User: The target is YbeY from the bacterium Jonquetella anthropi, a member of a conserved family of metal-dependent endoribonucleases that help mature ribosomal RNA. The sequence I have may be only one domain of it.

Target sequence: MKVSLAWEKSEAGGLLEEWLASHQGDLSCVLEELYRENFPESSGWDELEISLQFLDEEAMAALNGQYRGENRPTDVLSFPLWENDGHLELPPAGGVLPLGDLVFCRPVLDANAAAAGTSVQSELALLLAHGALHLIAWDHDTEERRAAMWAVQERYRQRILERAGACVKEG

The binder is a 64-residue minibinder, and this is the starting point.

Starting design: MKKLIYIERRKNHTAYIYEYEDGTFEAEVIIDGFRFILRGKSIYTIKEKAEAYYVRAKKIKAKI

What does the site on the target look like?

Expert: It mixes greasy and acidic surface. The target's strands offer S4 to E8, E49 to Q53 and V76 to P80, and nearby loops add L81, W82, P91 and P98. Acidic residues are scattered throughout: E8, E49, E83, E89, D101 and D139. Target helices contribute Q66, Y67, R68, H130 and H134. Every structure and every binding effect we discuss is a model's prediction, not a laboratory result. The starting design has no docked pose the model is sure of, so its contacts can't be listed. It is the first working design, and a substitution is carried forward only if it is predicted to improve on the working design.

User: Start with binder strand 4. If R39M were made, would you call the result a stronger or weaker binder?

Expert: Neither; it is predicted to be comparable, so the working design stays as it is. R39 has no dependable contacts to compare with, while M39 is modelled against target A6, W7 and E8. Perhaps methionine's long, nonpolar chain makes up for the lost charge here.

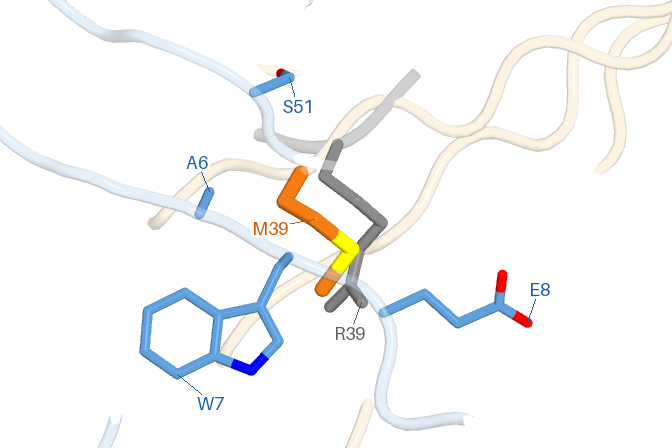
Close-up of R39M near target A6, W7, E8 and S51, with the old side chain in gray, the new one in orange and the target's residues in blue. Throughout, dashed lines are the polar contacts of just the one model drawn; the text counts only contacts that most of the models share.

User: Next, R56Q in helix 1 together with A62F and K63P in the loop after it. Is their joint effect on affinity positive, negative or null?

Expert: Negative, by prediction, and the trio is dropped. Neither version docks reliably, so there are no contacts to explain the drop. Two positive charges disappear, which may matter beside so acidic a target, but the round can't separate the three substitutions.

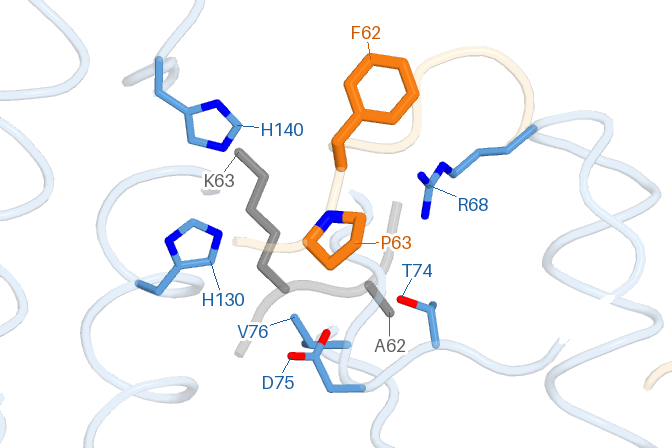
Close-up of K63P and A62F, the old binder laid onto the new pose, near target R68, T74, D75, V76, H130 and H140.

User: Evaluate the effect of I37Y, in strand 4, on the affinity of the binder for the target.

Expert: No discernible effect on predicted affinity, so I37 stays. The model is unsure of the docking both before and after, and the contacts can't say why the swap is neutral. One possible reason is that tyrosine, despite its hydroxyl, is still a large and mostly nonpolar side chain.

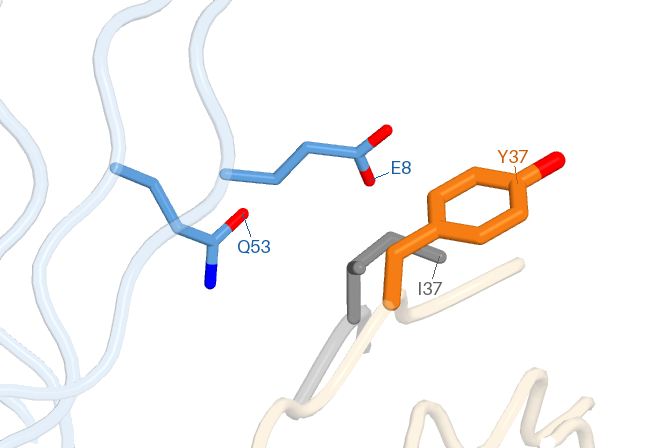
Close-up of I37Y near target E8 and Q53.

User: Now R39T and G40L in strand 4, with K49D in helix 1. If these were the only differences from the working design, would binding remain the same?

Expert: No, it would decrease, according to the prediction, and none of the three is kept. Again there is no trustworthy pose on either side of the comparison. K49D turns a positive charge into a negative one, a plausible handicap against an acidic surface, though the other two substitutions could share the blame.

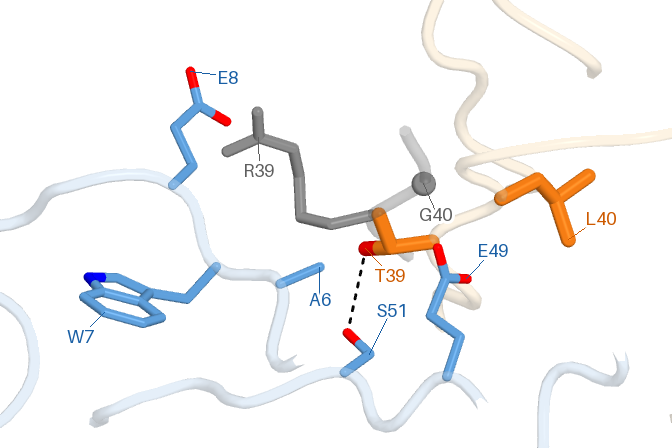
Close-up of R39T and G40L near target A6, W7, E8, E49 and S51.

User: K61 sits in the loop after helix 1. Is the K61L variant worse at binding the target than the working design?

Expert: Yes, it is predicted to be worse, and K61 stays. This substitution is alone, so the drop belongs to it, but without a settled pose no particular contact can be held responsible. Losing a positive charge near an acidic target is a reasonable guess.

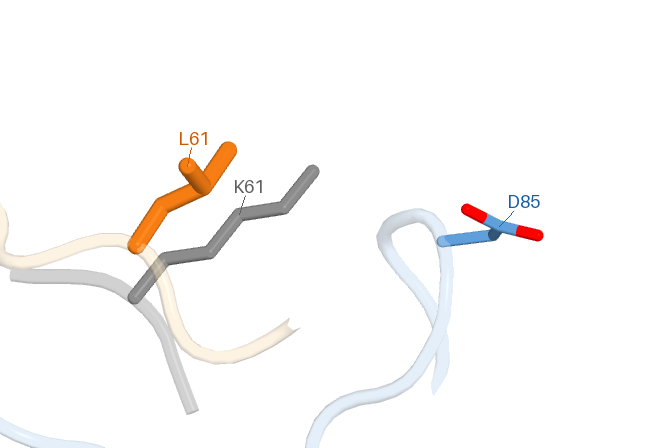
Close-up of K61L near target D85.

User: If R56E, K59Q and I64T were made together, the first two in helix 1 and the last at the chain's end, would you call the result a stronger or weaker binder?

Expert: Weaker, in the model's estimate, so all three are discarded. The docking remains uncertain with or without them. R56E reverses a charge and K59Q removes one, which likely suits an acidic target poorly. I64T also trades a greasy side chain for a more polar one, and the round doesn't tell these effects apart.

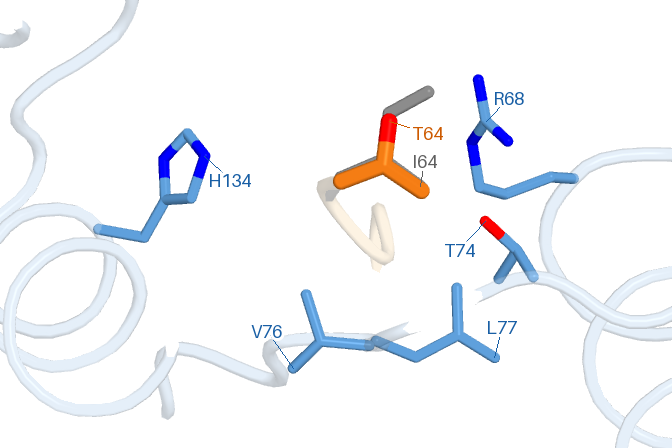
Close-up of I64T near target R68, T74, V76, L77 and H134.

User: Take F36I in strand 4 with K63L in the final loop. Is the effect on affinity positive, negative or null?

Expert: Negative, as predicted, and the working design is still the starting one. No reliable contacts exist for either residue, old or new. The loss of K63's positive charge may contribute, but F36I changes at the same time, so the cause stays open.

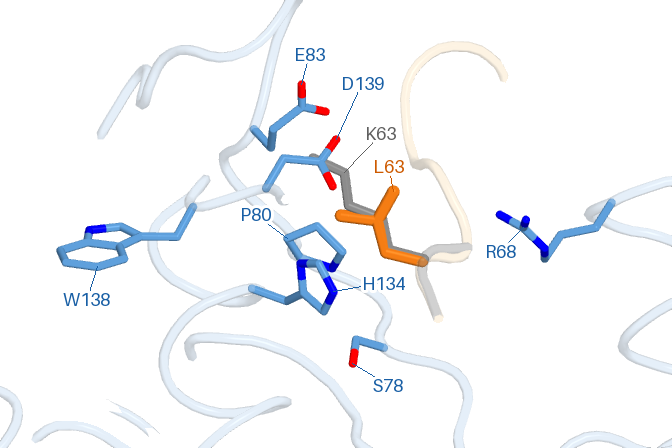
Close-up of K63L near target R68, S78, P80, E83, H134, W138 and D139.

User: Evaluate the effect of F34V, in strand 4, and K41N, in the loop that follows, on the affinity of the binder for the target.

Expert: Predicted affinity increases, and both substitutions are carried forward. F34 and K41 have no dependable contacts beforehand. Afterward, V34 rests on target Q66. The N41 side chain hydrogen-bonds to the backbone of target L5 and lies against A6 and E49, while N41's own backbone hydrogen-bonds to E49. Asparagine is compact and polar, which probably suits this spot, but the gain belongs to the pair.

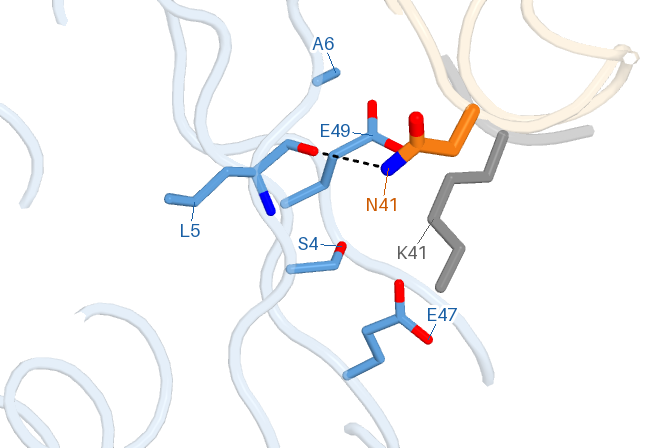
Close-up of K41N near target S4, L5, A6, E47 and E49.

User: With V34 and N41 in place, consider E26H in strand 3 and R56V in helix 1. If these were the only differences from the working design, would binding remain the same?

Expert: No, it would decrease, and the predicted loss is large. Both are rejected. In the working design, R56's side chain hydrogen-bonds to the backbone of target L81, W82 and E83, lies against W82 and forms a salt bridge with E89. Binder E26 sits near target E8, an unfavorable pairing of like charges. With the substitutions, the model no longer places either residue confidently. Valine can't replace arginine's charge or hydrogen bonds, which is the likelier cause, although E26H is not tested separately.

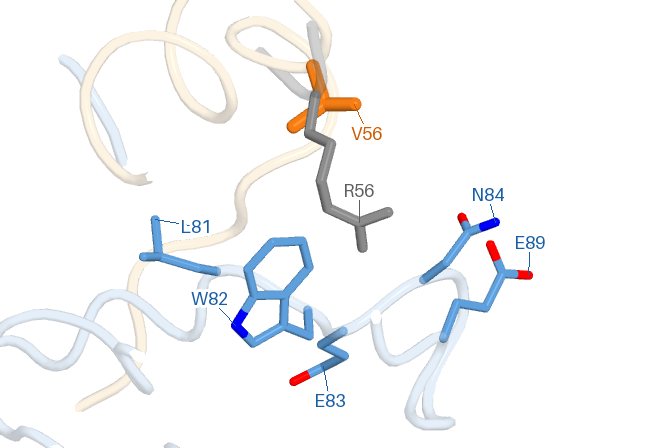
Close-up of R56V near target L81, W82, E83, N84 and E89.

User: Now F36M and L38V in strand 4, plus E48K in helix 1. Is this variant worse at binding the target than the working design?

Expert: No, it is better, by a large predicted margin, and all three are carried forward. Residue 36 moves from target Y67 to F79. Residue 38 goes from a glancing touch on D101 to firmer packing there. E48 lies against P98, whereas K48 reaches W82, P91 and P98. Elsewhere, R39 now meets target W7 and K49 meets L81, though binder D22 comes close to the like-charged target E8. Replacing a negative charge with a positive one at 48 plausibly suits this acidic target, but the credit is shared three ways.

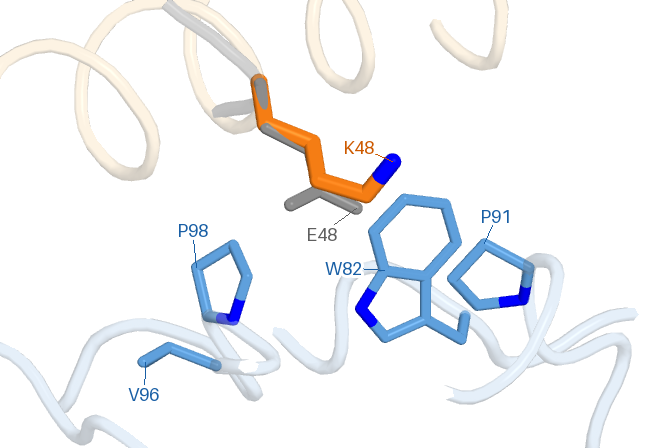
Close-up of E48K near target W82, P91, V96 and P98.

User: Stay in helix 1 with Y44E, A52V and R56S. If all three were made, would you call the result a stronger or weaker binder?

Expert: Weaker, and by a wide margin in the prediction, so none is kept. Y44 only grazes target V96, and E44 touches nothing steadily. Residue 52 shifts from W82 to L81. R56 gives up its hydrogen bonds to the L81, W82 and E83 backbone, its packing on W82 and its salt bridge with E89, and S56 replaces none of them. Contacts from R39 and T45 vanish too, while I64 gains T74. Serine is too short and uncharged to do arginine's job, a likely but unisolated cause.

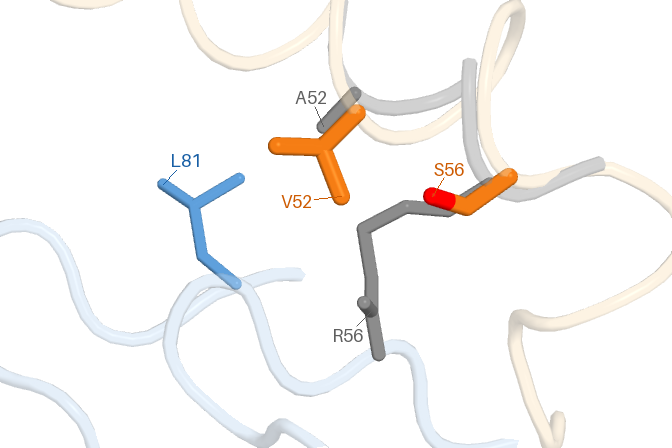
Close-up of R56S and A52V, the old binder laid onto the new pose, near target L81.

User: What about I37H in strand 4 with A52I in helix 1? Is the effect on affinity positive, negative or null?

Expert: Negative, in the model's view, and both are dropped. Position 37 keeps its backbone hydrogen bond to target Q53 with either side chain. I52 covers both L81 and W82, where A52 meets only W82. Yet R39's backbone loses S51, K48 loses P91, and R56's side chain loses its hydrogen bond to the W82 backbone. Perhaps the bulkier isoleucine disturbs its neighbors, though I37H could also be at fault.

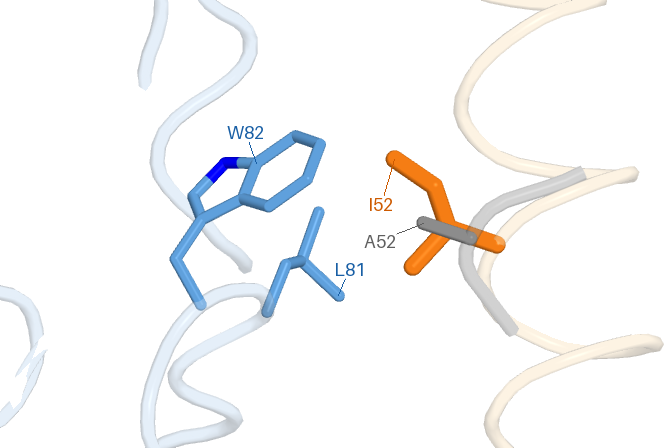
Close-up of A52I near target L81 and W82.

User: Evaluate the effect of I37R in strand 4, K59R in helix 1 and K61E in the final loop on the affinity of the binder for the target.

Expert: Affinity decreases sharply in the prediction, and the working design is unchanged. Beforehand, I37's backbone bonds to target Q53, K59 packs on N84 and pairs with E89 in a salt bridge, and K61 lightly brushes S78, F79 and P80. Afterward, none of the three has a trustworthy placement. K59R keeps its positive charge, so the negative charge brought by K61E, or the charge that I37R puts on a strand, seems a likelier problem. The round can't decide between them.

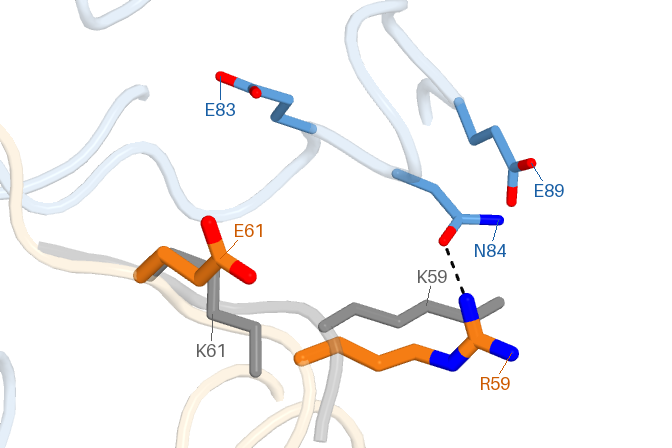
Close-up of K59R and K61E near target E83, N84 and E89.

User: M36F puts phenylalanine back in strand 4. If it were the only difference from the working design, would binding remain the same?

Expert: No, it would decrease, by prediction, so M36 stays. M36 packs on target F79, while F36 spreads over L63, Y67, F79 and D101. More contact at this position doesn't mean a better design: binder Y53 loses both F79 and D101. The bulkier ring may crowd its surroundings. Other shifts are mixed, with D22 leaving target E8 as E26 approaches it, and Y44 gaining V96.

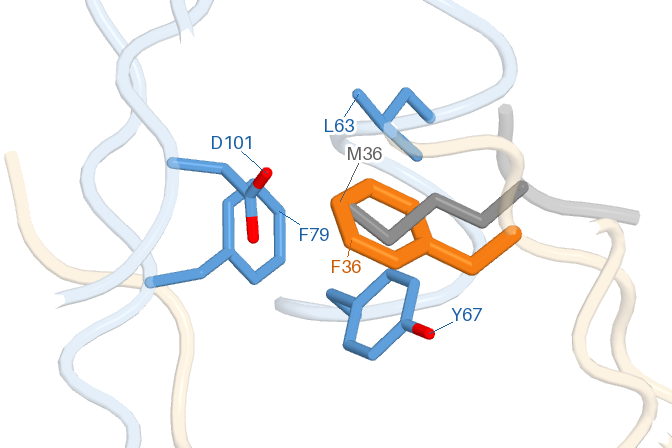
Close-up of M36F near target L63, Y67, F79 and D101.

User: Y54 is in helix 1. Is the Y54L variant worse at binding the target than the working design?

Expert: No, it is predicted to be better, and L54 is carried forward. The contacts don't explain it. Neither Y54 nor L54 holds on to any target residue, and the new pose actually loses some contacts: Y20 with target E8, R39's backbone with S51, and Y53 with F79. Any benefit must be indirect, and the prediction doesn't show how it arises.

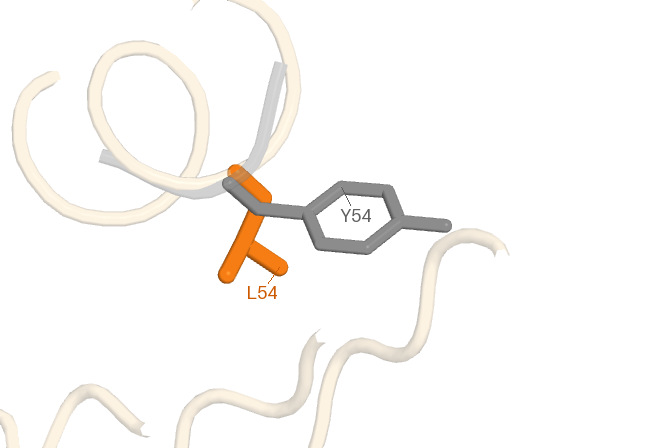
Close-up of Y54L, with no target residue close enough to be drawn.

User: With L54 in place, return to strand 4. If V34E and R39K were made, would you call the result a stronger or weaker binder?

Expert: Weaker, as modelled, and both are set aside. Residue 34 packs on target Q66 either way. R39 packs on E8, while K39 reaches A6 and W7 and gains a salt bridge with E8. M36 also picks up L63, and Y53 picks up F79. These gains don't rescue the design. The extra negative charge of E34 on an acidic site is the more likely cost, but the pair is not separated.

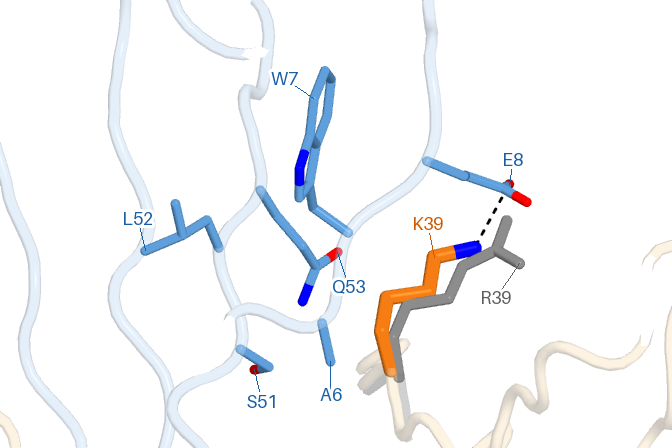
Close-up of R39K near target A6, W7, E8, S51, L52 and Q53.

User: Then T24S in strand 3 with R39I in strand 4. Is the effect on affinity positive, negative or null?

Expert: Null, according to the prediction, so the working design keeps T24 and R39. Residue 24 barely meets target E8 in either form. R39 packs on E8, while I39 packs on A6, E8 and Q53, with a backbone hydrogen bond to S51. K49 gains a hydrogen bond to S51 but no longer packs on D101, and binder E26 drifts toward the like-charged target E8. Isoleucine's nonpolar contacts may simply offset the lost arginine.

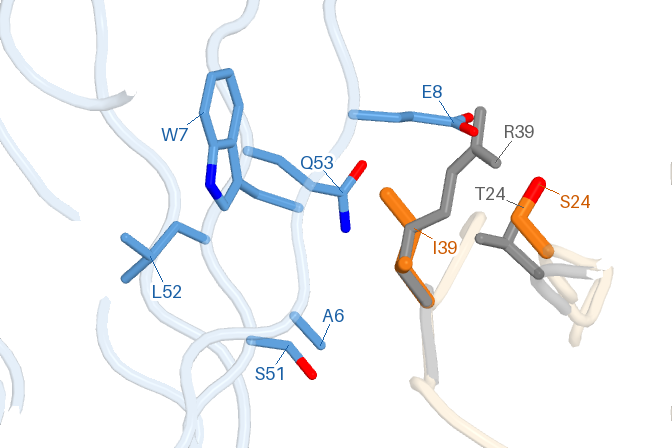
Close-up of R39I and T24S near target A6, W7, E8, S51, L52 and Q53.

User: Evaluate the effect of M36F, in strand 4, and K49F, in helix 1, on the affinity of the binder for the target.

Expert: Affinity decreases, and the predicted drop is large, so neither is kept. F36 adds L63 and D101 to M36's contact with target F79. K49 packs on L81, P98 and D101 and forms a salt bridge with D101. F49 instead lies on E49, S51, L81, P98 and G100, with no salt bridge. Phenylalanine brings surface but no charge to answer D101, a probable part of the loss, though M36F is changed alongside it.

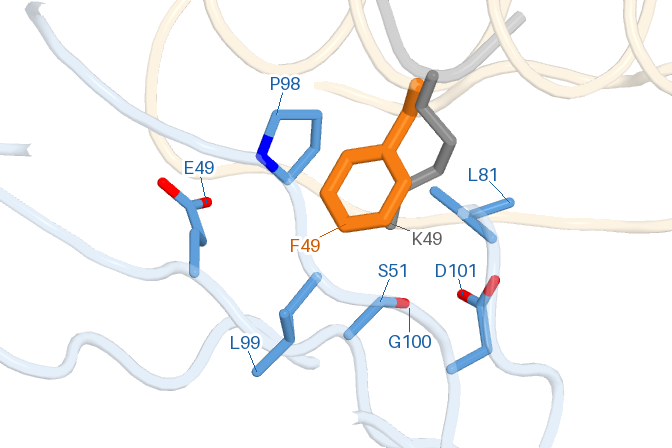
Close-up of K49F near target E49, S51, L81, P98, L99, G100 and D101.

User: And K49I alone? If it were the only difference from the working design, would binding remain the same?

Expert: No, it would decrease, again by a large predicted margin, and K49 stays. Here the loss belongs to this one position. K49's packing on target L81, P98 and D101 and its salt bridge with D101 give way to a residue the model can't place confidently. Isoleucine is nonpolar and can't pair with an acid, which likely accounts for much of the damage.

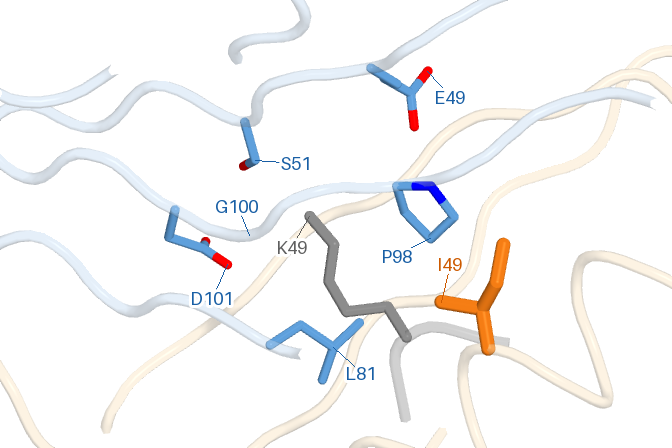
Close-up of K49I near target E49, S51, L81, P98, G100 and D101.

User: Which design is best overall, and how does it differ from the start?

Expert: The working design that Y54L produces is the best. It carries F34V, F36M, L38V, K41N, E48K and Y54L, and it is predicted to bind far better than the start, through an interface the model is now confident about.

Final design: MKKLIYIERRKNHTAYIYEYEDGTFEAEVIIDGVRMIVRGNSIYTIKKKAEAYLVRAKKIKAKI

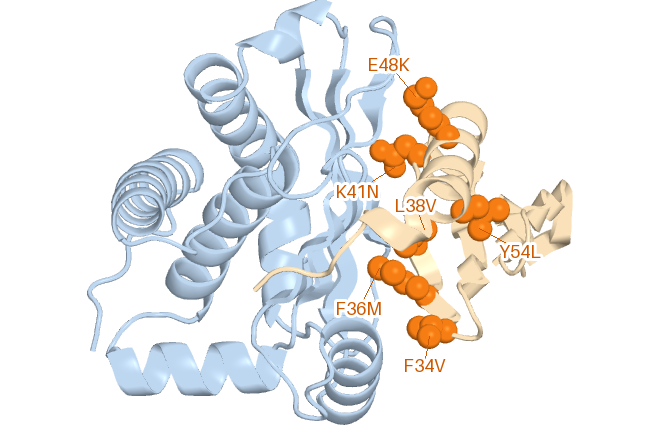
The whole final complex, with the target in pale blue, the binder in pale orange and the side chains that differ from the start as orange spheres.

User: So what does this target want from a binder?

Expert: Above all, the predictions favor positive charge along helix 1 and the loop after it. K49 is the clearest case: it pairs with target D101, and K49I alone is very costly. R56 holds the L81 to E83 backbone and E89. Glutamine, glutamate, valine and serine all appear there in weaker designs, though always with other substitutions. K59 also pairs with E89, and K63 with E83 and D139; their replacements likewise fail only in company. K61 touches little, yet K61L alone is predicted to hurt. K48, packed on P91 and P98, arrives in a strongly improved set.

Strand 4 favors fitted, mostly nonpolar side chains. At 36, methionine against target F79 beats phenylalanine in a direct comparison, so extra bulk is not a safe bet. V34 on Q66 and V38 on D101 belong to improved sets, as does N41, the polar residue that bonds with L5 and E49. Position 39 is forgiving: methionine alone changes nothing noticeable, nor does isoleucine alongside T24S. I37 contributes a backbone hydrogen bond to Q53. Tyrosine is neutral there, though that is tested before any confident pose exists, while histidine and arginine occur only in weaker sets.

Small A52 fits against L81 and W82, and the larger valine and isoleucine appear only in losing combinations. Y53 and T45 add hydrogen bonds to D101 and E49. L54 helps for reasons the contacts don't reveal.

What the predictions advise against is new negative charge facing this acidic surface, loss of the helix's lysines and arginine, and bulk added just to gain contact. One blemish remains: binder D22 still sits near target E8, like charge beside like.